Scientist: The target is a transglycosylase SLT domain-containing protein, and the sequence may cover only one domain of it.
Target sequence: MITWKAFILALIMQESGGNDRAIGDNGASHGPLQIQEACLIDANQWRKANGLSQFKFPDDCYDRNKSEAILIAYLHRYATEERLGRVPTIEDYARIWNGGPNGYKKQATVKYWSKLEKRLRVK
Starting nanobody, numbered sequentially like the target: QVQLQESGGGLVQAGGSLRLSCAASGRSIKNYDMGWFRKAPGKEREFVAAIDSLFGGTYYADSVKGRFAFSRDNAKNTVYLQMNSLKPEDTAVYYCVASLESSRDYYLEESYSYWGQGTQVTVSS

Folding the sequences together gives this model.
Amino acid sequence: MITWKAFILALIMQESGGNDRAIGDNGASHGPLQIQEACLIDANQWRKANGLSQFKFPDDCYDRNKSEAILIAYLHRYATEERLGRVPTIEDYARIWNGGPNGYKKQATVKYWSKLEKRLRVK
Amino acid sequence: QVQLQESGGGLVQAGGSLRLSCAASGRSIKNYDMGWFRKAPGKEREFVAAIDSLFGGTYYADSVKGRFAFSRDNAKNTVYLQMNSLKPEDTAVYYCVASLESSRDYYLEESYSYWGQGTQVTVSS
Repeated sequence: MITWKAFILALIMQESGGNDRAIGDNGASHGPLQIQEACLIDANQWRKANGLSQFKFPDDCYDRNKSEAILIAYLHRYATEERLGRVPTIEDYARIWNGGPNGYKKQATVKYWSKLEKRLRVK
Repeated sequence: QVQLQESGGGLVQAGGSLRLSCAASGRSIKNYDMGWFRKAPGKEREFVAAIDSLFGGTYYADSVKGRFAFSRDNAKNTVYLQMNSLKPEDTAVYYCVASLESSRDYYLEESYSYWGQGTQVTVSS
């Protein structure tokens, strides 16, 4: 069984190689999970609706724990049974993180998932 | 925002079984990581079990692994702890806990924002 901890670590390795100070995509992507501003805005909306604190772009994106909280919020917002019409899988989580709210059905996210799946199996 | 109410505690003989329930109100538990902690007299509160919201993965303290089973029923907004092969050492007040932010540190008390009032489990020898 793949744990939440294993999933997050695999994502961090895939996105940044574990470099909490990573900057990519011409300065648009920040931190261990390579978060962009639109992603954080979406995550903050879910966090606000649930009475949770708001994070600041980009500084909080470099904090590993806050980046994980941003990921959790993003998945709760978009990787839902209501939106997908079925119970989300680990593949859906990865593809939504990579390709946004509809990433689970985008061909462009298939390779991203394939690479992540290999990381999860070795562990 | 979420309120937790434990039930199902009581007195049971060693080797017996008991099923704890934790009914949630105020909010759906679908998005919450849930857990159980216990406090025995003269001991610090300790982690028993957790279940995460995104993956449904279950985690157990070594002292209960193989004997306890944690499950979630989102439709009933309730989680359960099935406790089998009970030992006198399992005697404690059991607390249901919840968080939207428990992260990978599911075994730490500070990961959980919401706590039930507890239910007493007493295992006689």
Structures and outcomes alike are computed, not measured: each effect comes from comparing how a structure prediction model rates the interfaces.

Scientist: The first trial combines N31->G in CDR1, Y59->K in CDR2 and S103->N in CDR3. N31 packs against the target's W46 and H76 and hydrogen-bonds to H76, Y59 rests on the target's T3, and S103 has no steady contact. Do these substitutions help or hurt?

Colleague: They hurt, by prediction, so the starting design remains the working design. None of the new side chains is placed reliably. Glycine has no side chain to fill the spot beside W46 and H76, which may be part of the problem, but the three changes can't be separated.

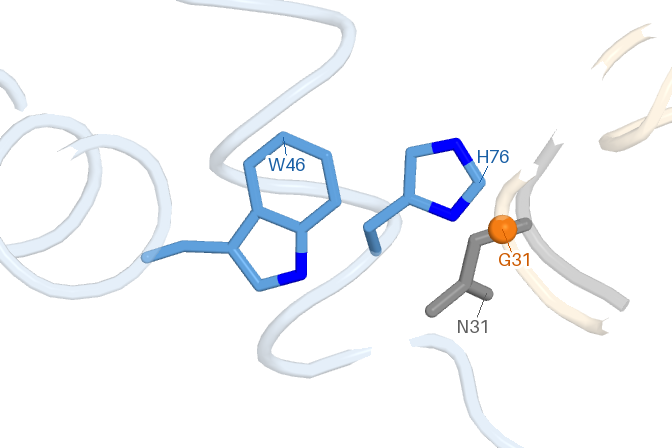
Close-up of N31->G, with the old side chain in gray, the new one in orange and the target's W46 and H76 in blue. Dashes in these pictures mark polar contacts in a single prediction; the text follows the consensus of the predictions, so the two can differ.

Scientist: The next trial pairs N31->T with F55->Y. F55, in CDR2, packs against the target's W4, F7, I90 and Y93. What's the verdict?

Colleague: Unfavourable, with weaker predicted binding; the working design stands. The model is unsure where either new residue sits. Tyrosine keeps the ring but brings a polar hydroxyl to a mostly greasy patch, a possible cost. Losing N31 may matter as well.

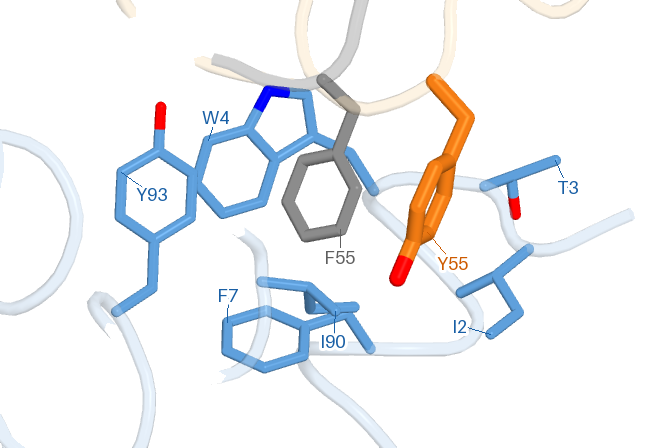
Close-up of F55->Y, with the target's I2, T3, W4, F7, I90 and Y93.

Scientist: Now F55->G with R104->S. R104, in CDR3, packs against the target's K5 and forms a salt bridge with its E68. What consequence does the pair have for binding?

Colleague: Binding becomes weaker, according to the prediction, and the working design is unchanged. Neither replacement has a dependable position. Glycine gives up all of phenylalanine's greasy surface, and serine can't form a salt bridge; either loss could contribute.

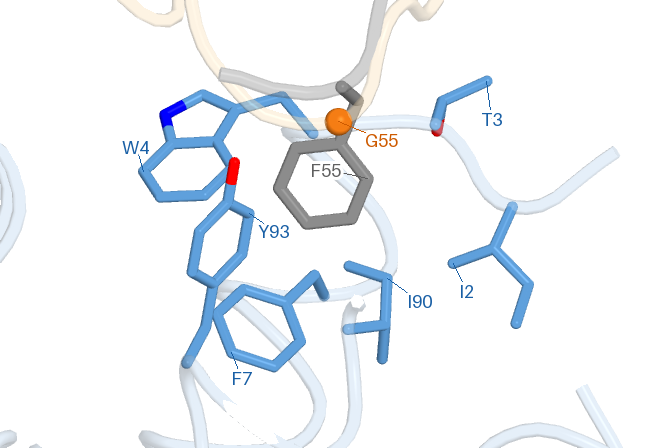
Close-up of F55->G, with the target's I2, T3, W4, F7, I90 and Y93.

Scientist: A single substitution next: S53->N in CDR2, where S53 hydrogen-bonds to the target's H76. Weaker or stronger?

Colleague: Weaker, as modelled, and here the effect belongs to one change. The working design stays. Asparagine can also hydrogen-bond, so its larger size may be what fits badly, though its pose is too uncertain to confirm that.

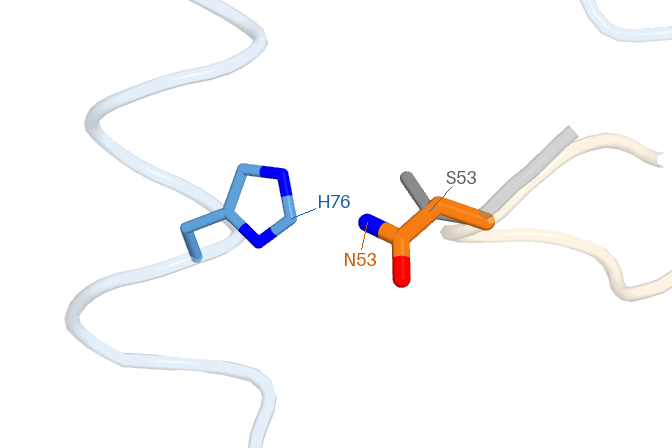
Close-up of S53->N, with the target's H76.

Scientist: Then R27->K, D52->N and L100->K together. R27, in CDR1, hydrogen-bonds to the target's N50; D52, in CDR2, only grazes W4; L100, in CDR3, packs against W46 and N50. Is this variant a stronger or weaker binder than the working design?

Colleague: Weaker, the model predicts, so it isn't carried forward. The new contacts can't be read with confidence. A charged lysine seems a poor stand-in for leucine against W46, but the other two changes may share the blame.

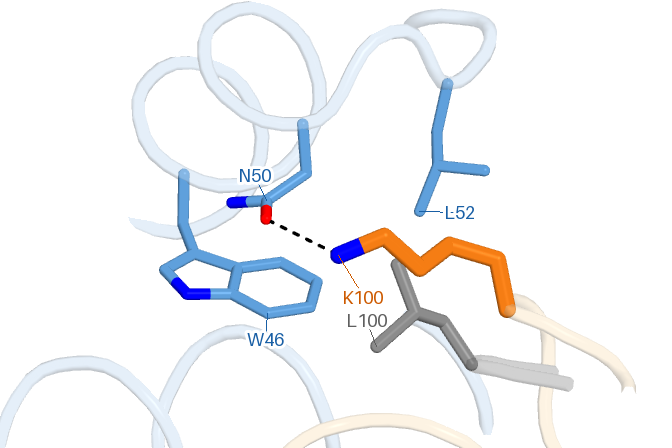
Close-up of L100->K, with the target's W46, N50 and L52.

Scientist: Take D52->E with R104->S. D52 has that slight contact with W4, and R104 has its salt bridge to E68 and its packing on K5. Would you expect the pair to help the binder engage the target?

Colleague: Yes, it should help; predicted binding improves, and both changes enter the working design. E52 now packs against W4 and its side chain hydrogen-bonds to W4's backbone. S104 still packs on K5 and hydrogen-bonds to E68 through both backbone and side chain. Glutamate's extra length probably helps it reach W4, but the gain belongs to the pair.

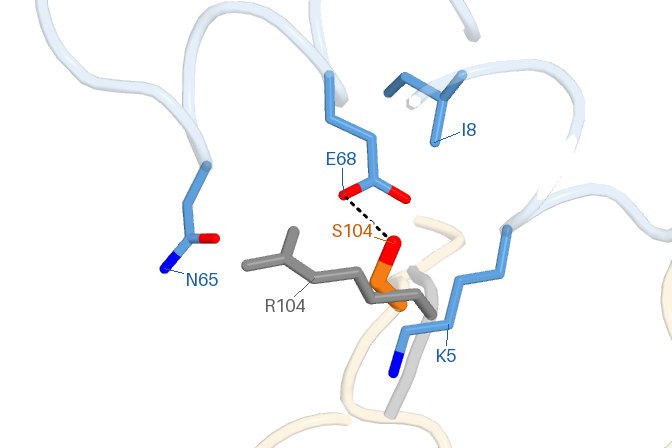
Close-up of R104->S, with the target's K5, I8, N65 and E68.

Scientist: From there, R27->Q, E52->I and S102->D. R27 hydrogen-bonds to N50, E52 has its new contacts with W4, and S102, in CDR3, lightly touches E68 and I72. Do they help or hurt?

Colleague: They hurt badly, by prediction, and the working design keeps all three original residues. No new side chain settles convincingly. Aspartate would bring negative charge near the target's negative E68, and isoleucine can't replace glutamate's hydrogen bond. Both are plausible causes, neither isolated.

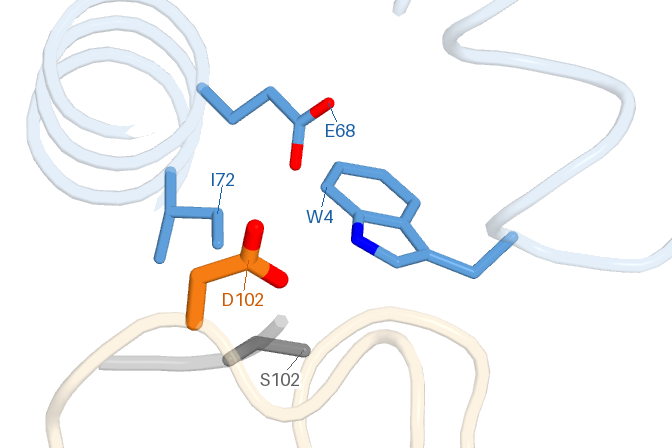
Close-up of S102->D, with the target's W4, E68 and I72.

Scientist: What's the verdict on E52->R, S102->H and D105->T? E52 and S102 have the contacts just described, and D105, in CDR3, brushes the target's N65.

Colleague: Unfavourable, with much weaker predicted binding. The working design doesn't move. The replacements' positions are all doubtful. Arginine swaps E52's negative charge for a positive one, which may forfeit the contact with W4's backbone, but the trial can't single it out.

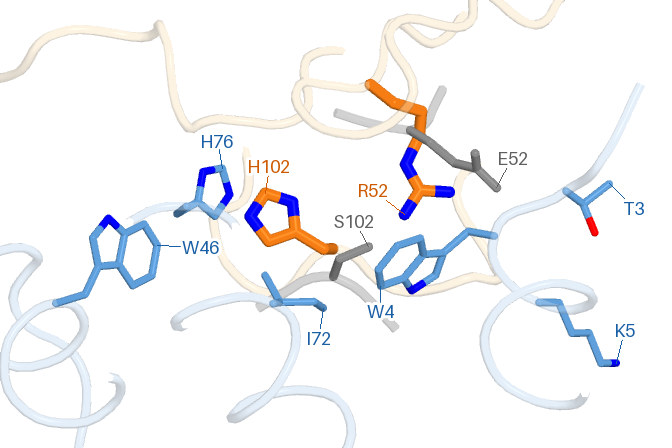
Close-up of S102->H and E52->R, with the target's T3, W4, K5, W46, I72 and H76.

Scientist: F55->I, alone. In the working design F55 packs against I2, T3, W4, F7, I90 and Y93. What consequence does this have for binding?

Colleague: Binding becomes stronger in the prediction, and I55 joins the working design. It keeps every one of those contacts except I2. Elsewhere, S102 and the backbone of S103 gain hydrogen bonds to E68, while R27 loses its bond to N50. Isoleucine is smaller but still greasy, which apparently suits this patch.

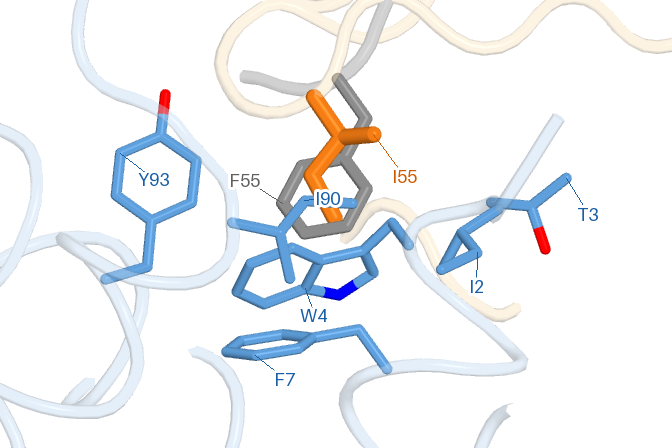
Close-up of F55->I, with the target's I2, T3, W4, F7, I90 and Y93.

Scientist: Three CDR3 substitutions: S99->N, D105->E and L108->S. S99 and L108 have no steady target contact, and D105 only brushes N65. Weaker or stronger?

Colleague: Stronger, as predicted, and all three are carried forward. Yet none of the new residues makes a steady contact with the target, so the contacts don't explain the gain, and it can't be divided among them.

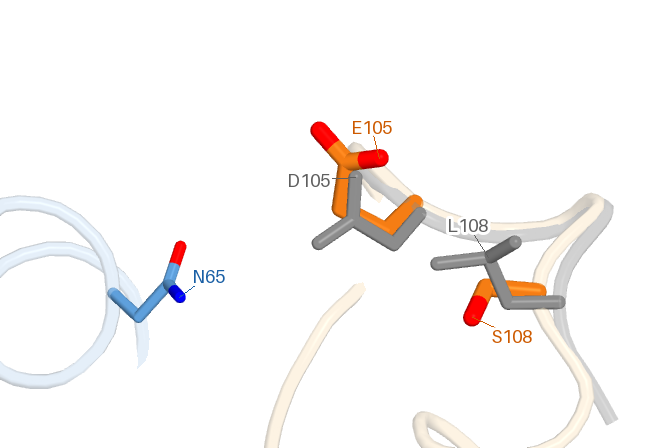
Close-up of D105->E and L108->S, with the target's N65.

Scientist: Next, R27->N with S104->K. R27 now just grazes A49 and N50, while S104 hydrogen-bonds to E68 through backbone and side chain. Is this variant stronger or weaker than the working design?

Colleague: Far weaker, the model predicts, so the working design stays. N27 barely meets N50, and K104 barely meets K5, with no bond to E68. S102's bond to E68 and S103's packing on W4 vanish too. Lysine beside the target's own lysine may be repelled, though R27->N could contribute.

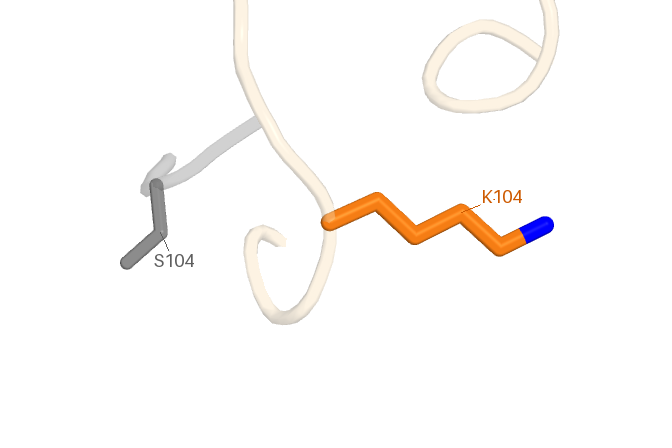
Close-up of S104->K, with the old binder laid onto the new pose and no target residue close enough to be drawn.

Scientist: Would you expect L100->V and S103->R to help the binder engage the target? L100 packs against W46, N50 and L52; S103 packs on W4 and its backbone hydrogen-bonds to E68.

Colleague: No, they should hinder engagement severely, and neither is kept. The new side chains lack a trustworthy placement. Valine is greasy but shorter than leucine, and arginine is far bulkier than serine; either could disturb the loop.

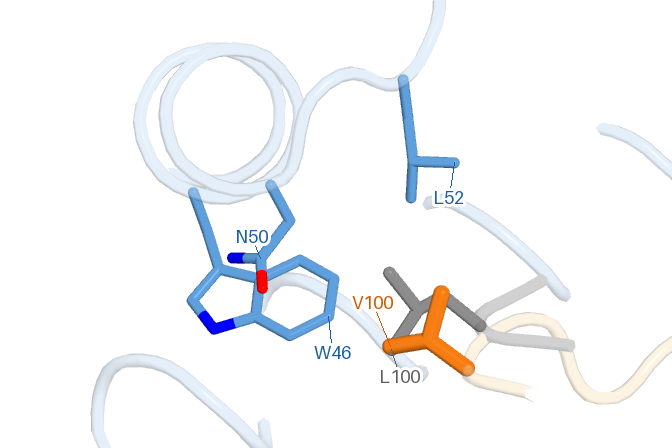
Close-up of L100->V, with the target's W46, N50 and L52.

Scientist: R27->Y, I55->H and S104->W: help or hurt? R27 has its slight touch on A49 and N50, I55 its greasy packing, and S104 its bonds to E68.

Colleague: They hurt, with a large predicted loss, and the working design holds. None of the three lands in a clear position. Histidine is more polar than the greasy patch seems to favour, and tryptophan is much larger than serine, but the damage can't be apportioned.

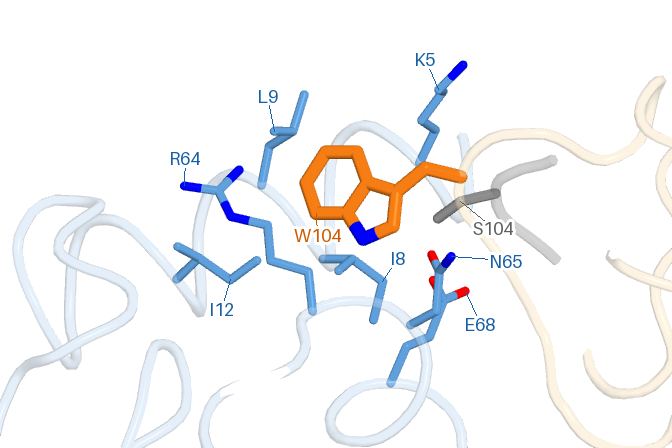
Close-up of S104->W, with the target's K5, I8, L9, I12, R64, N65 and E68.

Scientist: What's the verdict on K30->S in CDR1, G56->R in CDR2 and S102->T in CDR3? K30 and G56 have no steady contact, while S102 hydrogen-bonds to E68.

Colleague: Unfavourable, with far weaker predicted binding; the working design is retained. S30 grazes H76, and R56 grazes E81 and V87. T102 packs on W4 and I72 but loses the bond to E68. S103 loses its contacts with W4 and E68, and S104 its backbone bond. Threonine's added bulk may unsettle this tight stretch, although the other changes could matter.

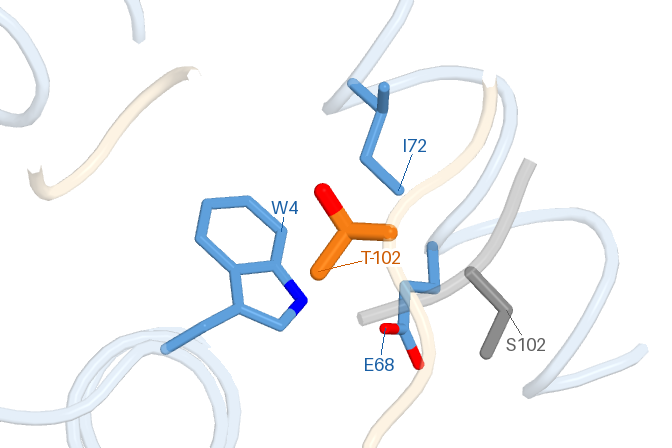
Close-up of S102->T, with the target's W4, E68 and I72.

Scientist: What consequence do R27->K and E101->D have? R27 barely touches A49 and N50; E101, in CDR3, forms a salt bridge with the target's R47 and packs on L52.

Colleague: Binding becomes much weaker in the prediction, so both are dropped. Oddly, K27 and D101 keep the contacts of the residues they replace. The visible losses are nearby: S102's bond to E68, and S103's contacts with W4 and E68. Aspartate's shorter side chain might shift the loop, but that's tentative.

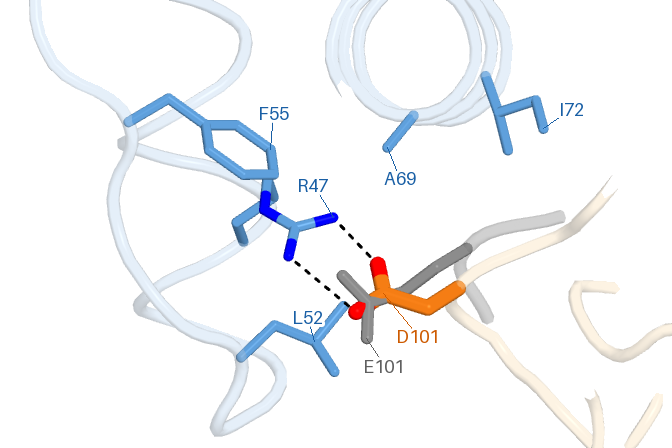
Close-up of E101->D, with the target's R47, L52, F55, A69 and I72.

Scientist: And N31->F with L100->N? N31 packs on W46 and H76 and hydrogen-bonds to H76 through backbone and side chain; L100 packs on W46, N50 and L52. Weaker or stronger?

Colleague: Weaker by a wide margin, as modelled, and the working design remains. Neither new pose is reliable. The pair puts a greasy residue where a polar one bonds and a polar residue where a greasy one packs, a likely mismatch at both sites, though neither is tested alone.

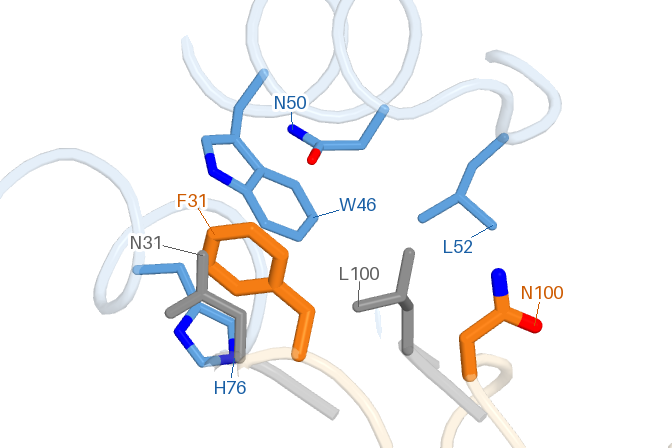
Close-up of N31->F and L100->N, with the target's W46, N50, L52 and H76.

Scientist: So which design is best overall?

Colleague: The working design after S99->N, D105->E and L108->S. It also carries D52->E, F55->I and R104->S, and is predicted to bind far better than the start, with a confidently modelled interface.
Best design: QVQLQESGGGLVQAGGSLRLSCAASGRSIKNYDMGWFRKAPGKEREFVAAIESLIGGTYYADSVKGRFAFSRDNAKNTVYLQMNSLKPEDTAVYYCVANLESSSEYYSEESYSYWGQGTQVTVSS

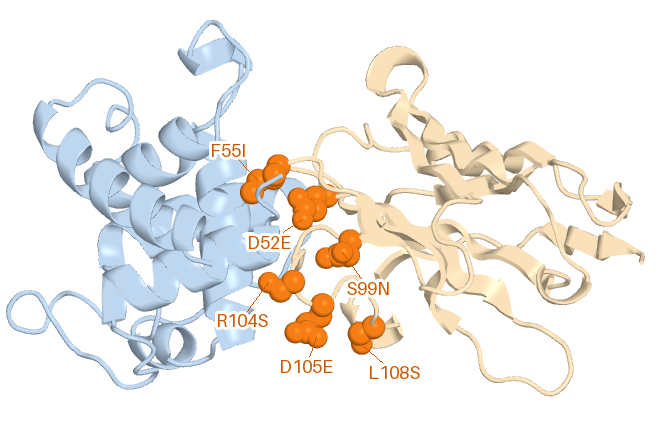
The whole final complex, with the target in pale blue, the binder in pale orange and the side chains that differ from the start as orange spheres.

Scientist: What does this target want from a binder?

Colleague: The predictions favor a greasy CDR2 tip: L54, never varied, and I55 pack around W4 and Y93. At 55, isoleucine is the one isolated gain; tyrosine, glycine and histidine all sit in losing combinations. Beside it, they favor a small S53 for H76 and a glutamate at 52 for W4's backbone, though E52's gain is shared with S104.

In CDR1, they favor keeping N31, which both packs and hydrogen-bonds. In CDR3, they favor leucine at 100 against W46, glutamate at 101 facing R47, and small serines at 102 to 104 around E68 and W4. Avoid bulk or added charge in that serine stretch, and polar or charged residues at 100. Most of these warnings come from combined substitutions, so they're leanings, not proofs.

Position 27 is less clear: every replacement sits in a losing combination, yet R27's bond to N50 disappears in a trial that improves predicted binding. The benefit from 99, 105 and 108 also remains unexplained by contacts.